# Nanobody substitutions against a bacterial DUF4258 protein

The starting design is a 118-residue nanobody (VHH) modelled against a bacterial DUF4258 domain-containing protein. Nothing here is measured in the lab: both the structures and the effects of substitutions are computed predictions.

Target sequence: MHSHRFDRPIRITAHARNRMIERGIDEILLQDLIETGEVRHKDDRRLWIAKCYPQRNDNLVCAAAALESALVIKTLMHHFSWEKKP

Starting nanobody: QVQLQESGGGLVQPGGSLRLSCAASGSTSGITMMGWYRQVPGKERELVATIYRNGKTIFADSARGRFTISRGNAKNTVYLQMNNLKPEDTAVYYCWSDTYRGRYTSTWGQGTQVTVSS

Predicted complex (target, then binder):
Amino acid sequence: MHSHRFDRPIRITAHARNRMIERGIDEILLQDLIETGEVRHKDDRRLWIAKCYPQRNDNLVCAAAALESALVIKTLMHHFSWEKKP
Amino acid sequence: QVQLQESGGGLVQPGGSLRLSCAASGSTSGITMMGWYRQVPGKERELVATIYRNGKTIFADSARGRFTISRGNAKNTVYLQMNNLKPEDTAVYYCWSDTYRGRYTSTWGQGTQVTVSS
Repeated sequence: MHSHRFDRPIRITAHARNRMIERGIDEILLQDLIETGEVRHKDDRRLWIAKCYPQRNDNLVCAAAALESALVIKTLMHHFSWEKKP
Repeated sequence: QVQLQESGGGLVQPGGSLRLSCAASGSTSGITMMGWYRQVPGKERELVATIYRNGKTIFADSARGRFTISRGNAKNTVYLQMNNLKPEDTAVYYCWSDTYRGRYTSTWGQGTQVTVSS
């Protein structure tokens, strides 16, 4: 997996893969989220990427990620709200 | 800081064409992508098209085959060529850009109305 938006490989942690399974998030949806979602930083290296998927009932879908030599996906959240920042 | 200004919206008949422009100003050297979202009142914004720094483009299914996205030579202007327009393309179209200056920041324009009707 590669991100054109962040110009680096995407690496998914074991924890994030477990969350993907639990929440019905496949790699196609994750790729779309990364490339087109709204980005907000926690600090210089950590960020959230969130997007609404109208066909889902658990919006927003959000990835928590770290900027390293890869974009490291640390976890996936659902029912995410920017007003209730994790 | 980057500011985005859309232009080229308007009223067009079904089957017609329209070209939207978005000009970025300010600290434009950090722009990593530009693109277009659209919004119908009462609905969420939806992606239309994006062009990244490396030239890769992404289109929504509804736009694929009818719309083209391109950059100006200086890479601070993006164009959306919309062909074979349909009433369901009626929306406010927003320019959207990422900028990287130690952090990724997304910026939105003010929007331009596109209306497809006779």

Numbering runs sequentially along each chain rather than following an antibody scheme.

The nanobody covers the target's N-terminal loop, the end of a helix and a neighboring strand. In CDR2, Y52 rests against target H4 and R5 and hydrogen bonds to the backbone of target E35. Binder N54 and K56 also meet H4, while I58 lies against E35.

In CDR3, D98 forms a salt bridge with target R5, and W96 touches target R5 and T36. Binder R103 lies along target H41, D43 and D44, pairing with the last. Binder Y104 sits against target F6, H41 and L67 and makes a backbone hydrogen bond to H41. From the framework, Y37 and L47 reach target T36, and E44 touches target C52.

Each round modifies the parent, meaning the best design so far, and is compared with it.

## Round 1: D98L/S106T

D98L/S106T is expected to reduce affinity greatly. In the parent's CDR3, D98 pairs with target R5, while S106 only grazes target R5 and V39. Leucine removes the charge and threonine adds a branch, but the variant has no reliable pose and the two effects cannot be separated. Neither substitution is kept.

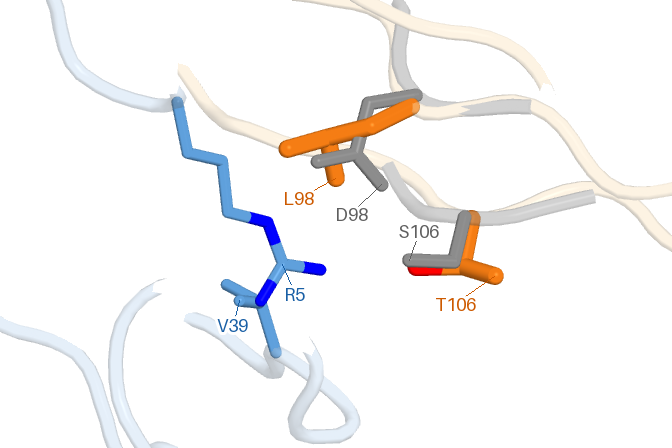
D98L/S106T laid onto the parent's pose near target R5 and V39, with old side chains in gray, new ones in orange and target residues in blue. In every panel, a dashed line is a polar contact in that particular model; the discussion ignores those that don't recur across predictions.

## Round 2: D98N

D98N alone is expected to reduce affinity. The neutral amide trades the salt bridge for a hydrogen bond to the backbone of target R5, and the pose shifts. Binder L47 leaves target T36, and binder E44 moves from target C52 to the vicinity of the like-charged D32. This rearrangement may matter as much as the missing charge. The parent stays.

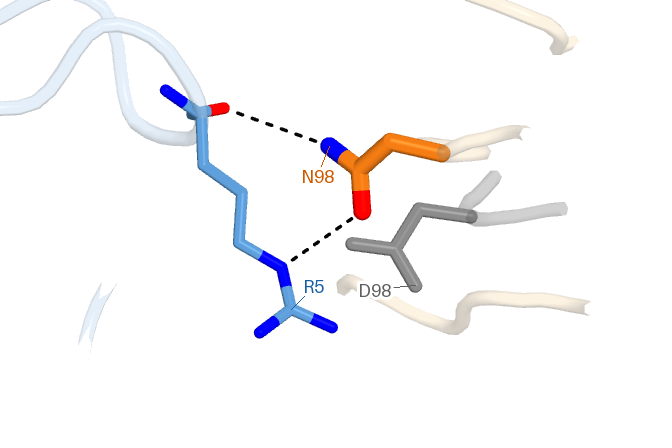
D98N beside target R5.

## Round 3: Y104T

A large reduction in affinity is expected from Y104T, which is dropped. The parent's CDR3 tyrosine spans target F6, H41 and L67, whereas the variant cannot be placed with confidence. Threonine is probably too small to cover this largely aromatic and hydrophobic patch.

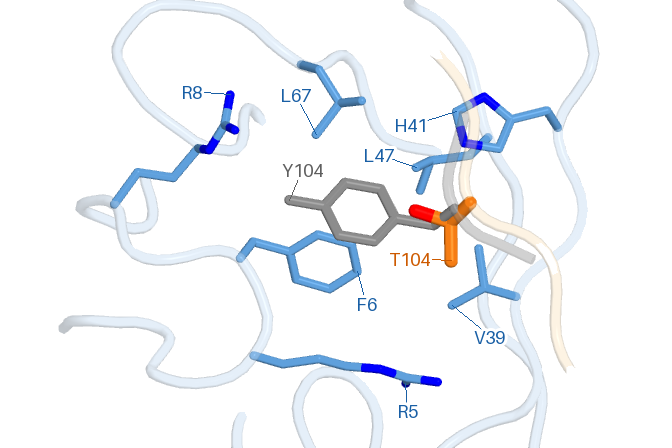
Y104T laid onto the parent's pose among target R5, F6, R8, V39, H41, L47 and L67.

## Round 4: I58E/S106R

Together, I58E and S106R are expected to reduce affinity sharply. No dependable pose emerges. Glutamate replaces a CDR2 isoleucine that rests on target E35, and arginine replaces a serine close to target R5. Either could bring like charges together, so neither can be singled out, and both are discarded.

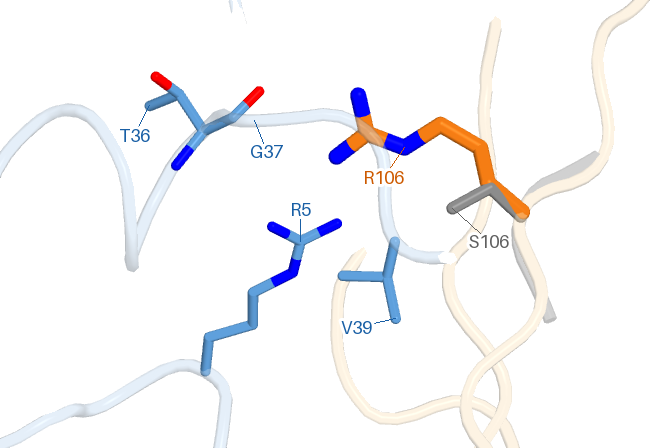
S106R laid onto the parent's pose near target R5, T36, G37 and V39.

## Round 5: Y104V

Y104V is expected to reduce affinity substantially. As with threonine, the model finds no convincing pose. Valine is hydrophobic but short, which suggests that the patch around target F6, H41 and L67 needs the reach or flat face of a ring. Y104 stays.

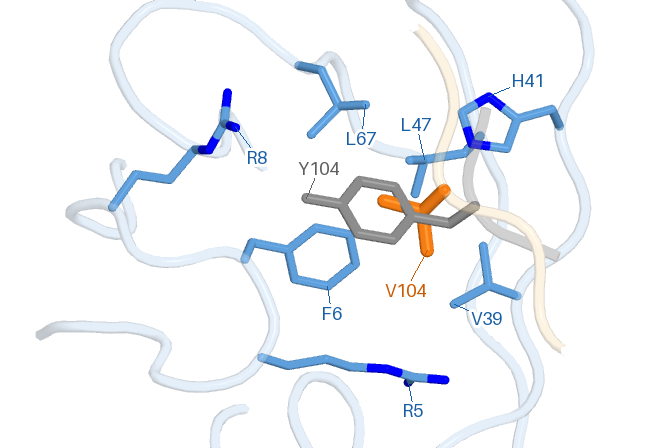
Y104V with target R5, F6, R8, V39, H41, L47 and L67.

## Round 6: D98Q

With D98Q, affinity is expected to fall steeply. Glutamine cannot reproduce the salt bridge to target R5, and the pose becomes uncertain. The contacts do not show why it fares worse than asparagine, the other neutral amide. The parent is unchanged.

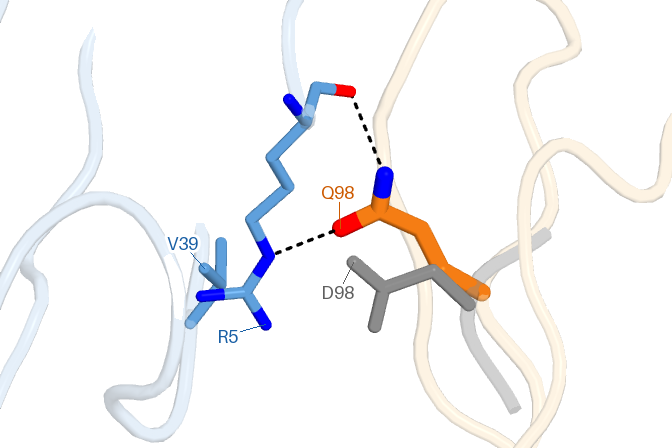
D98Q near target R5 and V39.

## Round 7: N54D

N54D is expected to enhance affinity. This CDR2 position keeps its hydrogen bond to target H4 and now also presses against that residue. Aspartate is nearly the same shape as asparagine, but its carboxylate may be a better partner for the histidine. The variant becomes the parent.

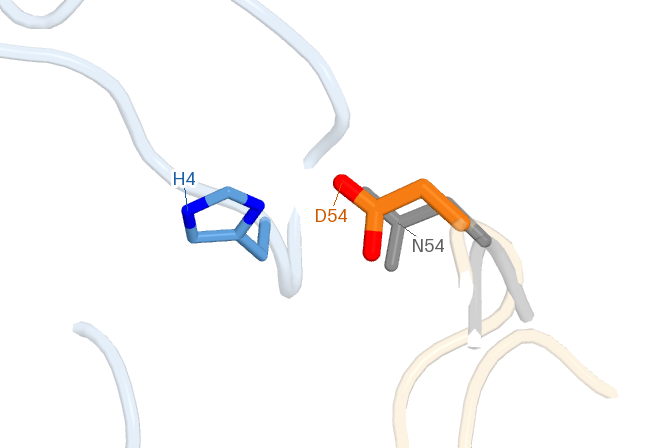
N54D beside target H4.

## Round 8: R103K/S106R

The pair R103K/S106R is expected to reduce affinity greatly. Lysine keeps the charge that pairs with target D44 but lacks the flat guanidinium group, while position 106 again places arginine near target R5. The pose is unreliable. Because S106R also appears in round 4, lysine cannot be blamed on this evidence. Neither is carried forward.

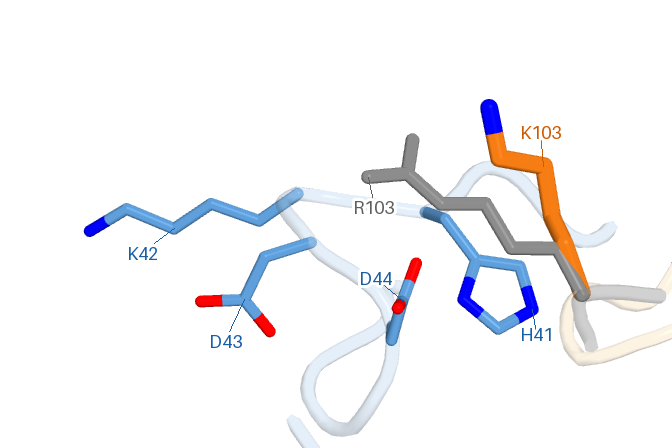
R103K laid onto the parent's pose near target H41, K42, D43 and D44.

## Round 9: Y52F/G102R

Enhanced affinity is expected for Y52F/G102R. In CDR2, phenylalanine gives up the hydrogen bond to the backbone of target E35 but lies against target H4, R5 and E35. In CDR3, a glycine that scarcely reaches target D44 becomes an arginine that rests on it and forms a salt bridge. The added ion pair is a plausible source of the gain, although neither substitution is tested alone. Both enter the parent.

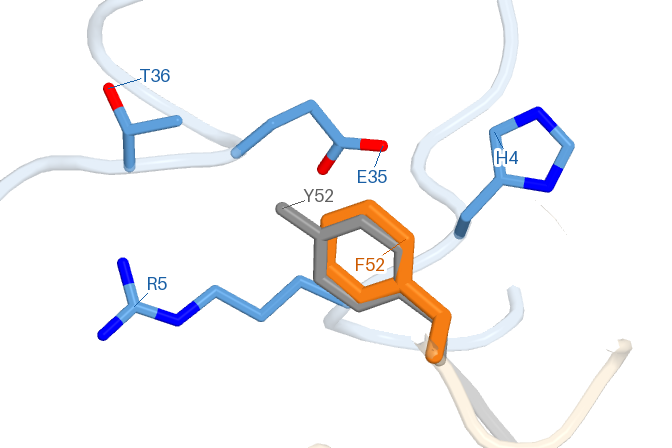
Y52F with target H4, R5, E35 and T36.

## Round 10: R103F

R103F is expected to reduce affinity. The ring still covers target H41, D43 and D44, and binder W96 gains contact with target T36, but this position's salt bridge to D44 disappears. Bulk alone seems insufficient beside two aspartates, even with binder R102 nearby. R103 is retained.

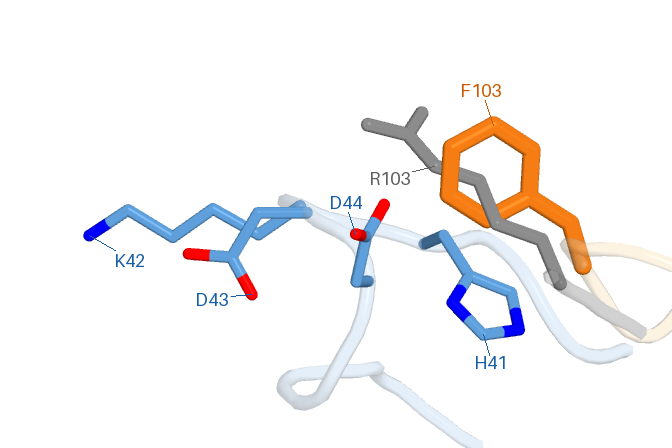
R103F with target H41, K42, D43 and D44.

## Round 11: R103D

For R103D, the expected reduction in affinity is large. No trustworthy pose remains. The substitution shortens the side chain and reverses its charge next to target D43 and D44, probably turning attraction into repulsion. It is set aside.

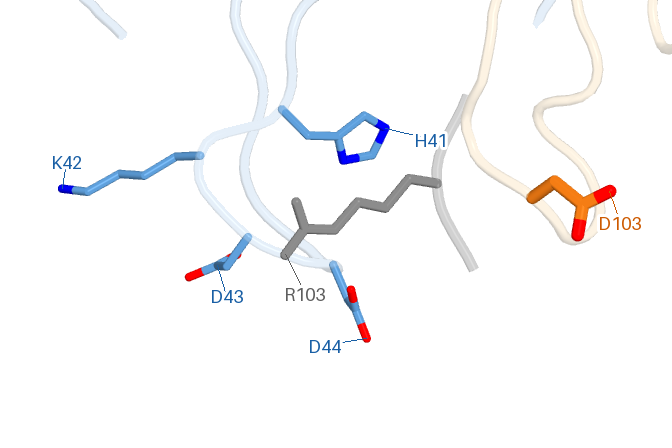
R103D laid onto the parent's pose near target H41, K42, D43 and D44.

## Round 12: D98S

D98S is expected to leave affinity about the same. Serine makes no consistent target contact, so the salt bridge to target R5 goes, as does the hydrogen bond from binder Y37 to the backbone of target T36. The bridge therefore appears dispensable in this parent. Serine may be easier to accommodate than the amides, or the substitutions adopted since may compensate. The parent keeps D98.

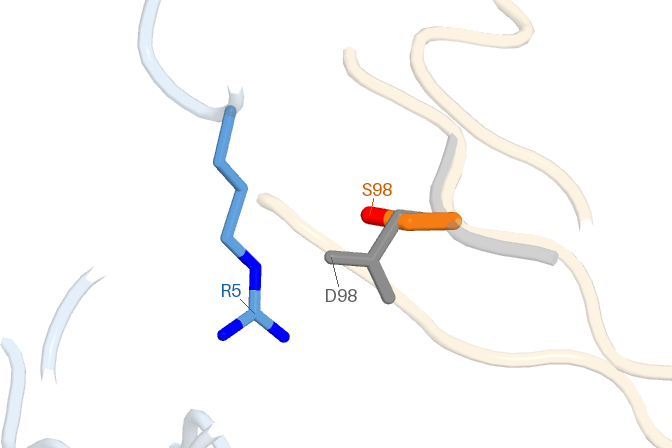
D98S near target R5.

## Round 13: F52S

Little change in affinity is expected from F52S. Serine touches target H4 but gives up the ring's contacts with target R5 and E35, and the hydrogen bond from binder Y37 to target T36 is again lost. An aromatic residue here apparently contributes less than its contacts imply. With no gain, F52 stays.

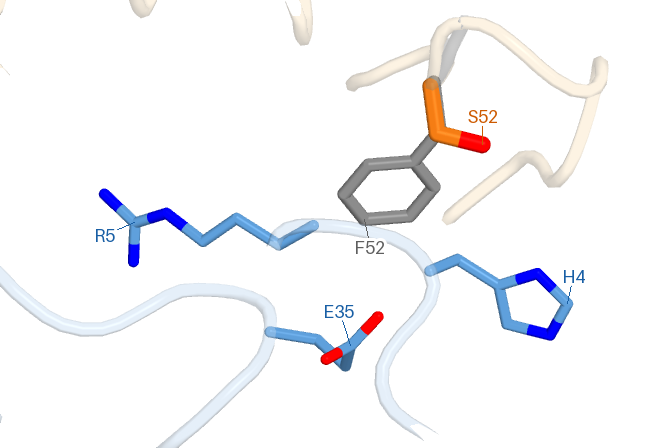
F52S with target H4, R5 and E35.

## Round 14: D98E

D98E is expected to enhance affinity. Glutamate preserves the salt bridge to target R5, although binder Y37 loses its hydrogen bond to target T36. No new contact explains the gain, but the extra methylene may let the charges meet at a better angle. Since glutamine has the same length and fares poorly in an earlier parent, length alone is an unlikely explanation. E98 joins the parent.

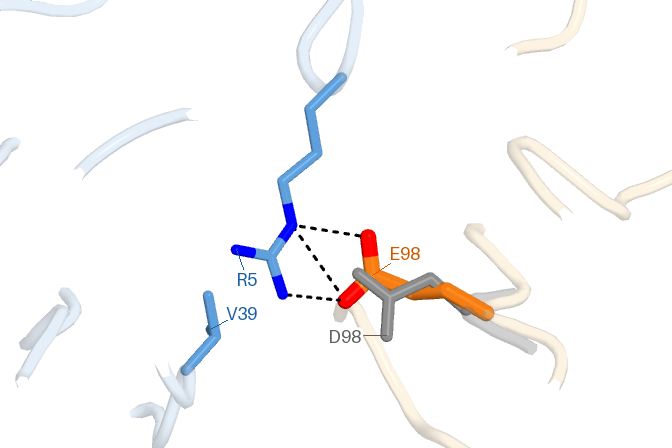
D98E near target R5 and V39.

## Round 15: R103Y/Y104R

Swapping these neighbors, R103Y/Y104R, is expected to reduce affinity markedly. Y103 still lies along target H41, D43 and D44 but forms no salt bridge. R104 keeps the backbone hydrogen bond to target H41 and touches target F6, yet loses side-chain packing with H41 and L67 and approaches the positively charged target R8. Both changes probably hurt, in line with the single substitutions at these positions. The swap is not kept.

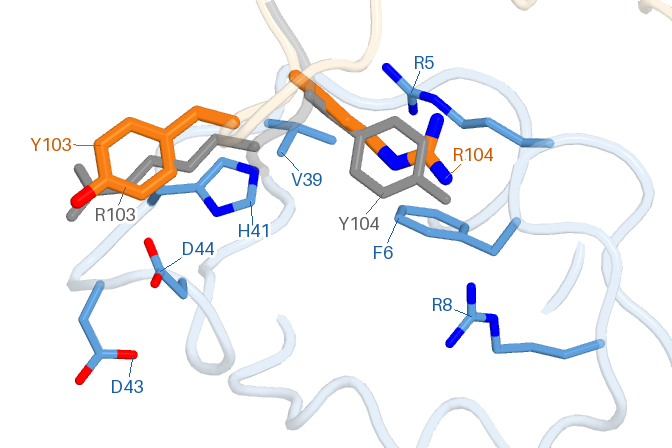
R103Y/Y104R with target R5, F6, R8, V39, H41, D43 and D44.

## Round 16: M33D

M33D is expected to reduce affinity severely. The parent's CDR1 methionine leans on target R5, but aspartate instead pairs with target R19 in a shifted pose, and binder D54 no longer presses against target H4. The new salt bridge apparently cannot make up for disturbing the original fit. M33 remains.

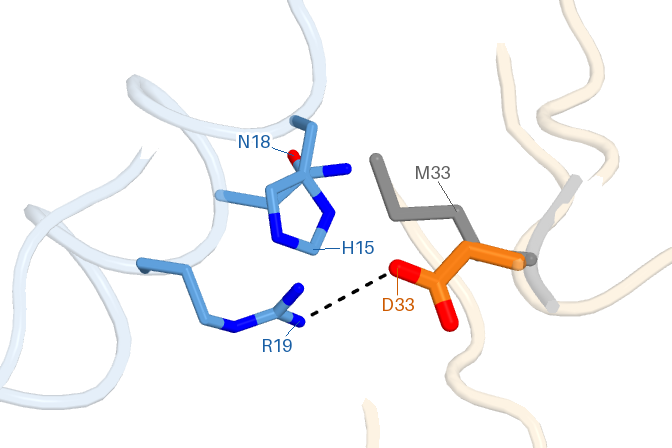
M33D with target H15, N18 and R19, with the parent laid onto the new pose.

## The final design

The best design is the round 14 variant, Y52F/N54D/D98E/G102R relative to the start. Its interface is modelled with confidence, and its affinity is expected to be greatly enhanced over that of the starting nanobody.

Final nanobody: QVQLQESGGGLVQPGGSLRLSCAASGSTSGITMMGWYRQVPGKERELVATIFRDGKTIFADSARGRFTISRGNAKNTVYLQMNNLKPEDTAVYYCWSETYRRRYTSTWGQGTQVTVSS

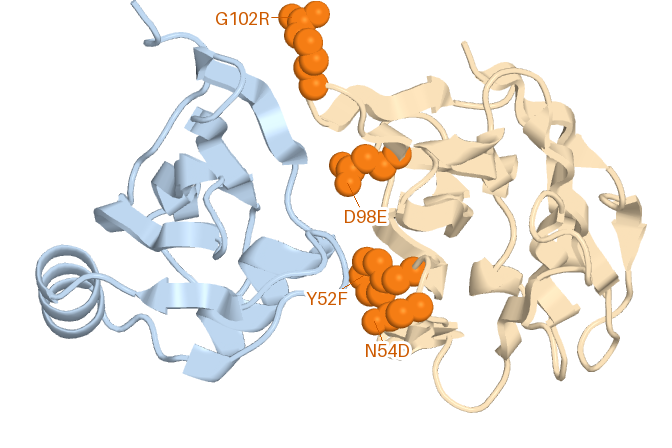
The whole final complex, with the target in pale blue, the binder in pale orange and side chains that differ from the start as orange spheres.

## What the target wants from a binder

The predictions favor a large aromatic residue at binder 104, covering target F6, H41 and L67, and arginine at 103 beside target D43 and D44. A second arginine at 102 also pairs with D44, though its benefit is seen only together with Y52F.

At the target's N-terminal loop, they favor aspartate at binder 54 against H4, and methionine at 33 and glutamate at 98 against R5. Serine is tolerated at both 98 and 52. Binder L47 and I58 provide hydrophobic contact around target E35 and T36, but their individual importance is untested.

The predictions disfavor small branched residues at 104, loss or reversal of charge at 103, amides at 98 and aspartate at 33. Arginine at 104 or 106 and glutamate at 58 also call for caution: each is tried only in a poorly performing pair, and each would sit near a target residue of the same charge.